The target was a dirigent protein from Pentapetalae, with the sequence: MEKAVLVAWILVLSVWTTPVHSKYYSKSRPYEPVQEKRTRLHFYVHDILSGNKPSAVQIAGPNTTKKEDGPTPFGTTFAIDDLLTEGPEITSKVIGNARGIYVSSSQGKDLTLVLYIDLGFTSGEFKGSSLSVFSRNPITENHRELAVVGGRGRFRLARGFVLVKTYSLNITNGDAVLEYTVEVVHP

The starting design was a 64-residue minibinder, with the sequence: GRRRRRRRLLYRFIYYAKAVLEKNKDDDDDDEDDKEYLKMMRKLLKEAEEELREEEEEEEREEQ

The two are predicted to dock like this:
């Protein structure tokens, strides 16, 4: 009697394995929050203008030599594929890439870029995941903040910020090393 | 050529460095990290202005 009841329950539960095919534009249900993590990342970004394999190339904007136009005339746009490294040296362990574009977006003496970049990780705990940055970047400030507006993989639904410092500038070739400290909240 | 591109990089850096120093001239009294950064920028600016002067003087001699 007791074994027959148990077998009956097992059989009832197994019927619900039927595959379902559905087409839909949208579905919604109430959000049930989960405990989130606060993750801190720290790395260096190498913006390389020099050499035969630059990580940043101009794709739009004026090619002017006028002194009063400054380093990034309004509308100047770069495509980037910058290395992320654990230490400040270019020979340090590579942990990912910063990929996307930045645009000179100020018409006055306020030197402001807007970044549209993906911080993708190729090693470590977050390999295969990335963070989405769409942010003002006031490049004349030593310490500046970028907004993290989303993420992919382990960083799905991420939000947070990046604190950026200029680690070094090479005045001979224009190369820069930037220090990133990332604070994100994610599931 | 190469010299004209180097001169353009120097002009761009000098412009940028002056903008950094102007933006931060009153904000660094309490932060040693910012003081060291601005000290570095002043040093780099001085070096860049000297290199530009040398490049311009060398170009003038070659044109004579």
């Amino acid at each position: 009697m007791e074994k027959a009841v148990l077998v009956a329950w097992i059989l009832v539960l197994s019927v619900w394995t039927t595959p379902v095919h559905s087409k839909y534009y949208s579905k919604s249900r109430p959000y049930e929050p989960v405990q989130e993590k606060r993750t801190r990342l720290h790395f260096y970004v190498h913006d390389i203008l020099s050499g035969n394999k630059p990580s940043a190339v101009q794709i739009a904007g004026p090619n002017t030599t006028k002194k009063e136009d400054g380093p990034t005339p309004f509308g100047t746009t770069f495509a980037i594929d910058d290395l992320l490294t654990e230490g400040p040296e270019i020979t340090s362990k590579v942990i990912g890439n910063a990929r996307g574009i930045y645009v000179s977006s100020s018409q006055g003496k306020d030197l402001t870029l807007v970044l549209y970049i993906d911080l993708g990780f190729t090693s470590g705990e977050f390999k295969g995941s990335s963070l989405s940055v769409f942010s003002r970047n006031p490049i004349t400030e030593n310490h500046r903040e970028l907004a993290v507006v989303g993420g992919r993989g382990r960083f799905r639904l991420a939000r947070g910020f990046v604190l950026v410092k200029t680690y070094s500038l090479n005045i001979t070739n224009g190369d820069a090393v930037l220090e990133y400290t990332v604070e994100v909240v994610h599931p | 050529g190469r010299r004209r591109r180097r001169r353009r990089l120097l002009y761009r850096f000098i412009y940028y460095a002056k903008a950094v120093l102007e933006k931060n001239k009153d904000d660094d009294d309490d932060d040693e990290d910012d003081k060291e950064y601005l000290k570095m920028m002043r040093k780099l600016l001085k070096e860049a202005e000297e290199e530009l002067r040398e490049e311009e003087e060398e170009e003038e001699r070659e044109e004579q």

The site consisted mostly of target loops, at residues 64–73, 109–111 and 139–143, together with the strands and connecting loop from Lys165 to Gly174. On the binder's first helix, Arg12 and Tyr15 initially lay against target Pro71, Phe13 against target Ile171, and Tyr16 against target Ile139 and Thr140. On its second helix, Asp33 and Asp34 made polar contacts around target Asn142, His143 and Lys165. Every structure and every change in binding described here was computed by a predictive model, not measured.

## Round 1: Asp34→Ala

The mutation Asp34→Ala left computed binding about the same as in the starting design. On the second helix, the aspartate had hydrogen-bonded to target Asn142 and His143, whereas alanine only grazed them. Those bonds apparently contributed little, perhaps because water can readily satisfy polar loop residues. The starting sequence remained the working design.

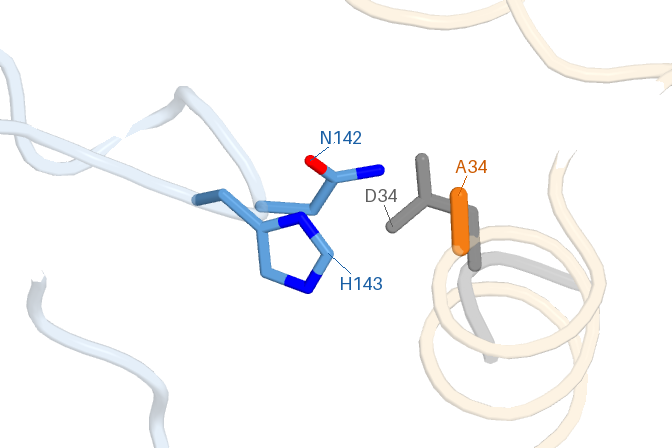
Asp34→Ala is shown with the old side chain in gray, the new one in orange, and target Asn142 and His143 in blue. Here and below, any dashes link polar atoms that lie close in one sampled model; the text counts only contacts that most of the models share.

## Round 2: Phe13→Leu + Tyr15→Asp

With Phe13→Leu + Tyr15→Asp, both on the first helix, the binder scored level with the working design. Leu13 preserved the hydrophobic contact with target Ile171, while Asp15 kept target Pro71 but lost Gly70 and Leu111. Elsewhere, binder Arg6 gained hydrogen bonds to the target backbone at Ile171 and Thr172, possibly offsetting the lost packing. Neither mutation was kept.

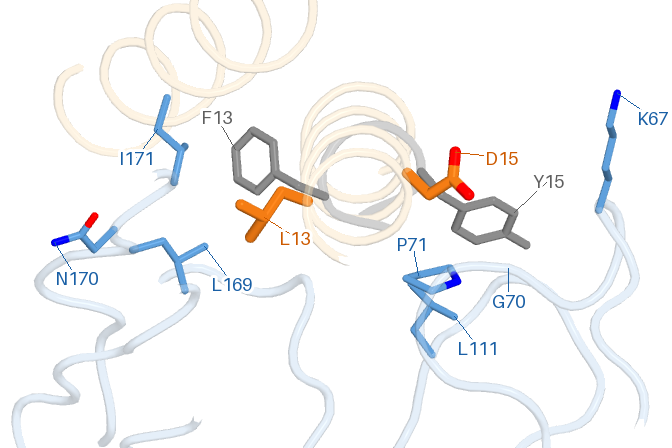
Phe13→Leu + Tyr15→Asp is shown with target residues including Gly70, Pro71, Leu111 and Ile171.

## Round 3: Leu9→Arg

Leu9→Arg made no appreciable difference to the ranking. Like leucine, the arginine rested against target Asn173 from the early part of the first helix, and it added a hydrogen bond to the backbone of target Thr172. The cost of ordering a flexible, well-hydrated side chain may have cancelled that gain. The working design retained leucine.

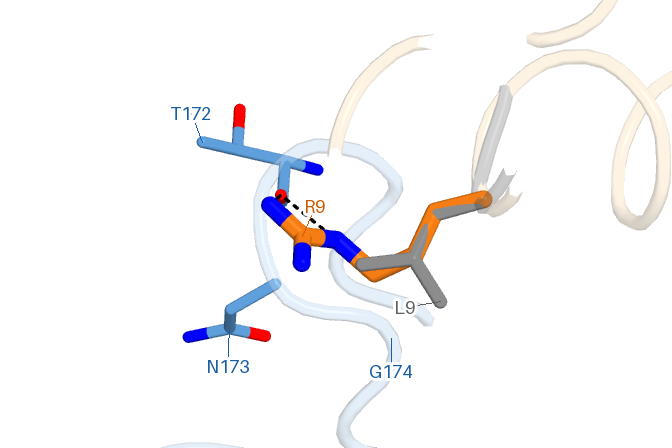
Leu9→Arg is shown beside target Thr172, Asn173 and Gly174.

## Round 4: Ala17→Phe

After Ala17→Phe, computed binding went up. Alanine at this first-helix position had made no persistent target contact, but the phenyl ring reached target Leu169 and Ile171. Nearby, binder Leu9 and Phe13 gained contact with target Gly174, and Phe13 also met target Asn170. Covering aliphatic side chains with a large nonpolar ring probably accounted for the gain. Phe17 entered the working design.

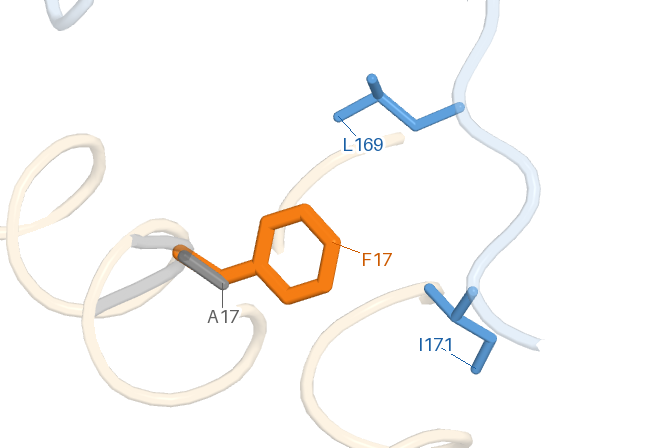
Ala17→Phe is shown with target Leu169 and Ile171.

## Round 5: Met41→Leu

The Met41→Leu variant scored below the working design. Methionine had reached from the second helix to target Thr166, on a strand, whereas leucine made no lasting contact. Binder Tyr37 picked up Thr166, but binder Asp33 lost its hydrogen bond to target His143. The shorter, branched leucine may have lacked the necessary reach, and Met41 was retained.

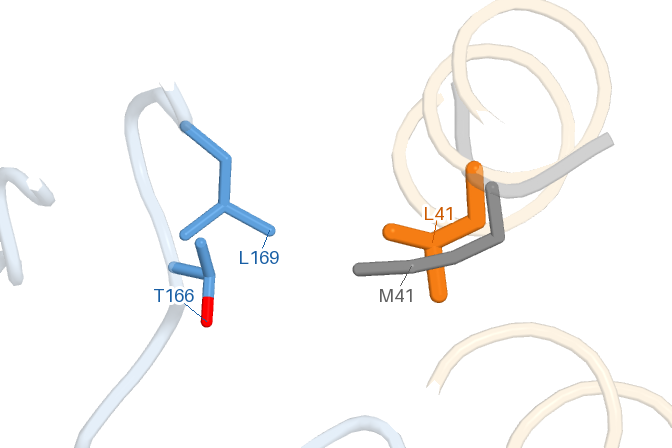
Met41→Leu is shown with target Thr166 and Leu169.

## Round 6: Ala48→Gln

Ala48→Gln ranked far worse than the working design. Alanine, on the second helix, had only brushed target Ile171. The mutant could not be placed on the target with confidence, so there were no new contacts to interpret. One possibility was that a longer, polar side chain fitted poorly beside this hydrophobic patch. The mutation was discarded.

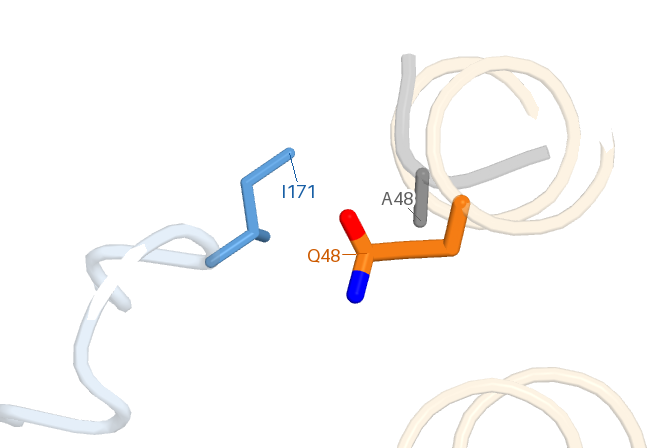
Ala48→Gln is shown with target Ile171.

## Round 7: Lys23→Val + Ala48→Gln

For Lys23→Val + Ala48→Gln, computed binding went down sharply. Lys23, on the first helix, had lain against target Thr140 and formed a salt bridge with target Glu141, but the variant gave no reliable binding geometry. Because Ala48→Gln had caused a large drop by itself, the result said little about valine. The working design was unchanged.

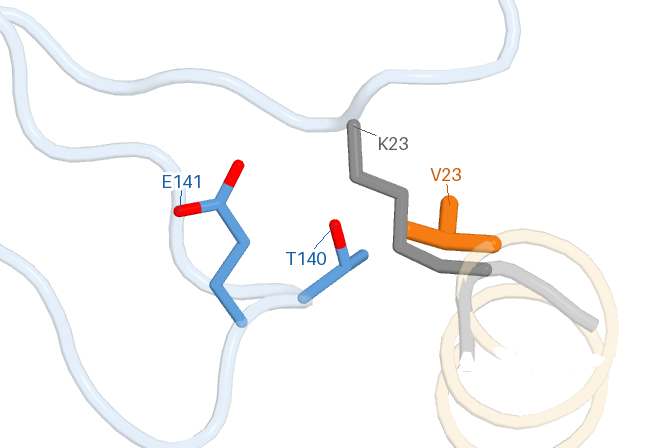
Lys23→Val is shown with target Thr140 and Glu141.

## Round 8: Phe13→His + Tyr37→Lys

The pair Phe13→His + Tyr37→Lys scored far below the working design. Phe13 had contacted target Asn170, Ile171 and Gly174, and Tyr37, on the second helix, had met target Asn142. With more polar replacements, the binder's position became uncertain. Loss of nonpolar packing was a plausible cause, although the effects of the mutations could not be separated. Both were dropped.

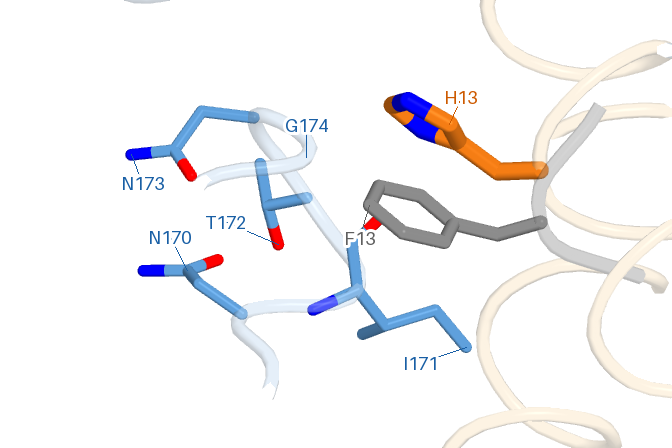
Phe13→His is shown with the target segment from Asn170 to Gly174.

## Round 9: Asp34→Ser

Asp34→Ser ranked about even with the working design and was not adopted. Serine maintained the hydrogen bond to target Asn142 but not that to His143, and binder Tyr16 lost contact with target Leu169. Together with the alanine variant, this suggested that position 34 did not need a negative charge.

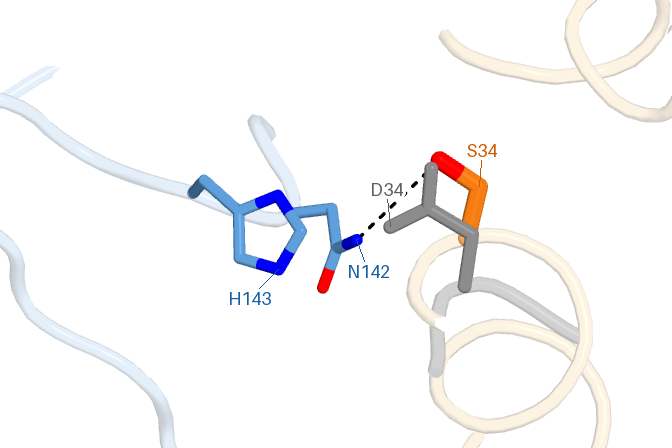
Asp34→Ser is shown beside target Asn142 and His143.

## Round 10: Glu47→Ala

With Glu47→Ala, computed binding was essentially unchanged. Both side chains made only glancing contact with target Ile171, so this second-helix position probably had little interaction to lose. Glu47 stayed in the working design.

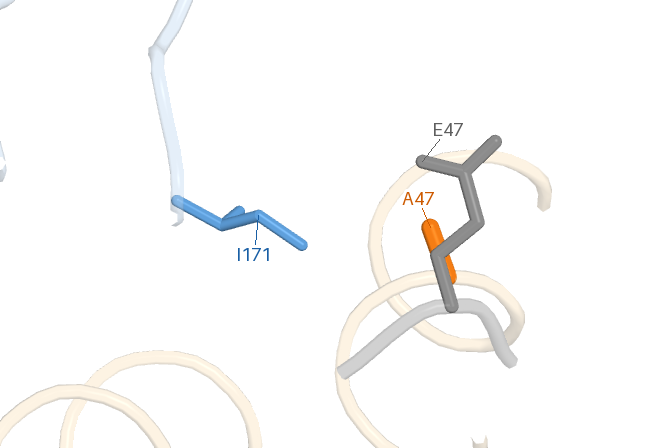
Glu47→Ala is shown with target Ile171.

## Round 11: Tyr16→Leu + Tyr37→Phe

The combination Tyr16→Leu + Tyr37→Phe ranked worse than the working design and was set aside. Tyr16 had spanned target Pro71, Ile139, Thr140 and Leu169 and hydrogen-bonded to the Ile139 backbone. Leucine kept only the packing against Ile139, and binder Asn24 lost its hydrogen bond to the backbone of target Thr140. Phe37 retained target Asn142 and added Glu141. The contacts therefore pointed to position 16 as the likelier cause, though neither mutation was tested alone.

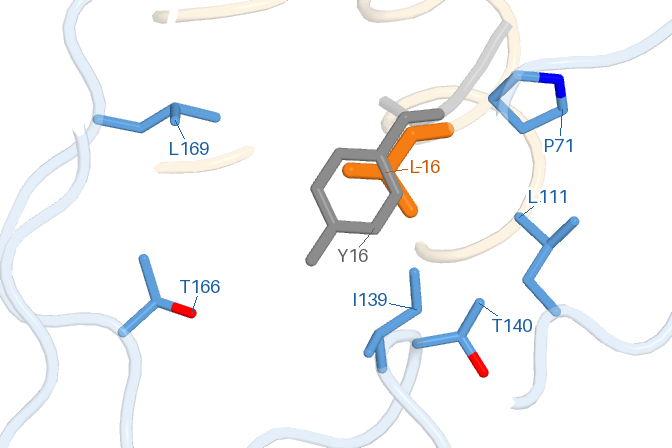
Tyr16→Leu is shown with target residues including Pro71, Ile139, Thr140 and Leu169.

## Round 12: Tyr11→His

Tyr11→His scored above the working design and was carried forward. In this comparison, neither residue at the first-helix position held a consistent target contact. Binder Asp33 gained a hydrogen bond to target Asn142, while binder Leu9, Phe13 and Tyr16 each lost some packing. These changes did not clearly explain the improvement.

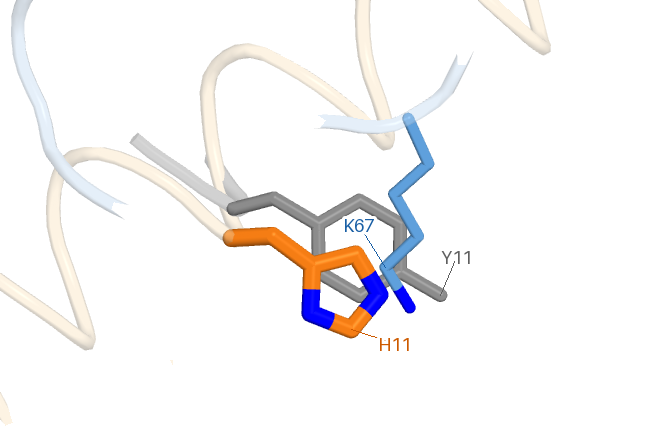
Tyr11→His is shown with target Lys67.

## Round 13: Ala19→Val

When Ala19→Val was introduced, computed binding went up. Alanine had scarcely reached target Leu111 and Thr140 from the first helix, whereas valine settled against target Lys109 and Leu111. Binder Lys23 and Tyr37 gained hydrogen bonds to the target backbone at Lys109 and Thr140, respectively, although binder Tyr15 lost contact with Leu111. The added nonpolar bulk probably filled a gap beside the loop. Val19 joined the working design.

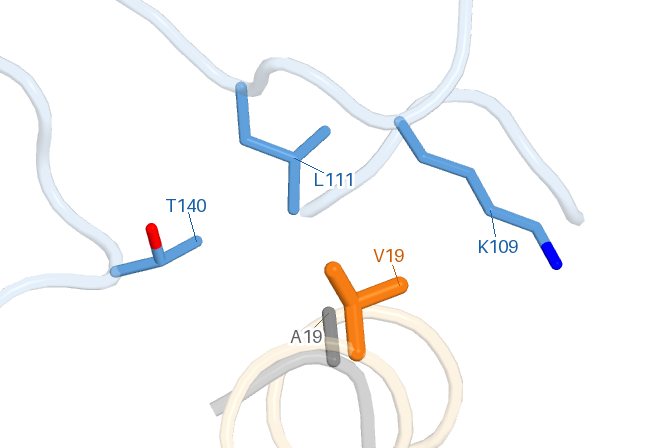
Ala19→Val is shown with target Lys109, Leu111 and Thr140.

## Round 14: Lys23→Glu

The charge reversal Lys23→Glu scored on a par with the working design. Lysine's hydrogen bond to the backbone of target Lys109 gave way to hydrogen bonding and packing between glutamate and target Thr140. The position appeared to tolerate either charge by switching partners. Lys23 was kept.

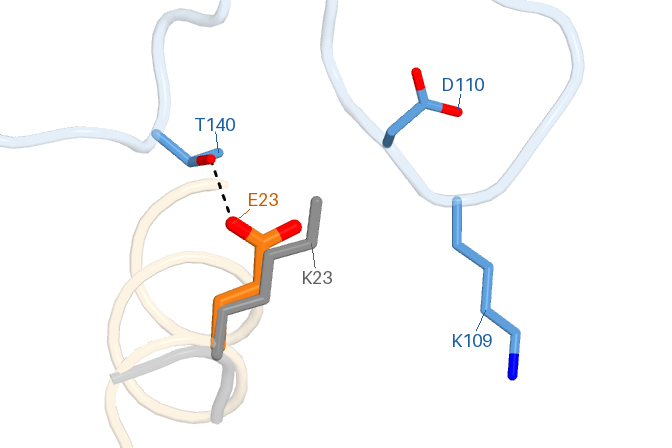
Lys23→Glu is shown with target Lys109, Asp110 and Thr140.

## Round 15: Arg8→Leu + Tyr37→Phe

Arg8→Leu + Tyr37→Phe ranked better than the working design, and both mutations were adopted. Arg8, on the first helix, had lacked a stable target contact, while leucine lay against target Thr65 and Lys67, whose side chains offer some nonpolar surface. Phe37 still met target Glu141 and Asn142 but, lacking the hydroxyl, lost the hydrogen bond to the Thr140 backbone. Binder Arg12 gained a hydrogen bond to the backbone of target Lys66 and contact with Asp69, and binder Phe13 reached target Pro71. Closer engagement of that loop may have produced the gain, but neither mutation could be credited separately.

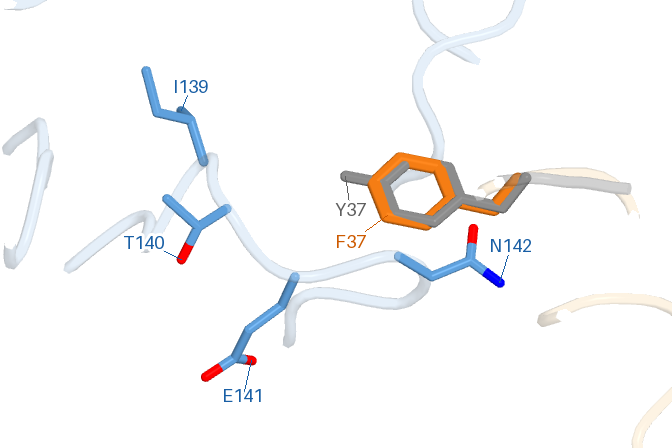
Tyr37→Phe is shown with target Ile139, Thr140, Glu141 and Asn142.

## The resulting design and what the predictions favored

The best design carried Arg8→Leu + Tyr11→His + Ala17→Phe + Ala19→Val + Tyr37→Phe. It ranked far better than the starting design, and its interface was predicted with confidence.

Its sequence was: GRRRRRRLLLHRFIYYFKVVLEKNKDDDDDDEDDKEFLKMMRKLLKEAEEELREEEEEEEREEQ

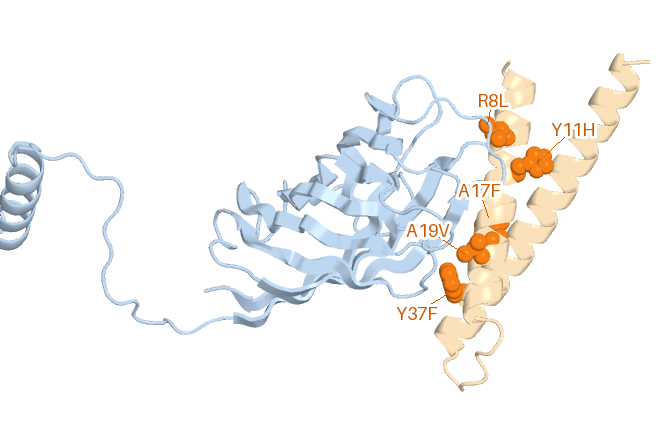
The final complex is shown with the target in pale blue, the binder in pale orange, and side chains that differ from the start as orange spheres.

The predictions favored a first helix that joined the target's separate loops through largely nonpolar contacts. Phenylalanines at binder positions 13 and 17 covered target Leu169 and Ile171, although leucine at 13 was tolerated in a paired change. A compact hydrophobic residue at binder position 19 suited target Lys109 and Leu111. Binder Tyr16 supplied both a broad ring and a hydrogen bond to the backbone of target Ile139, while binder Leu8 and Arg12 engaged the target's 64–73 loop through packing and, for the arginine, hydrogen bonds to its backbone. Single mutations directly supported Phe17, Val19 and His11, the last without a clear structural reason.

On the binder's second helix, the predictions favored methionine over leucine at 41 and a small alanine at 48, with an aromatic ring at 37 against target Glu141 and Asn142 and an acidic Asp33 paired with target Lys165. Changing the charge at binder positions 9, 23, 34 or 47 alone made little difference to computed binding. The changes to avoid were glutamine at 48, leucine at 41, and the pairs that put more polar residues at 13 and 37 or removed the tyrosine ring at 16.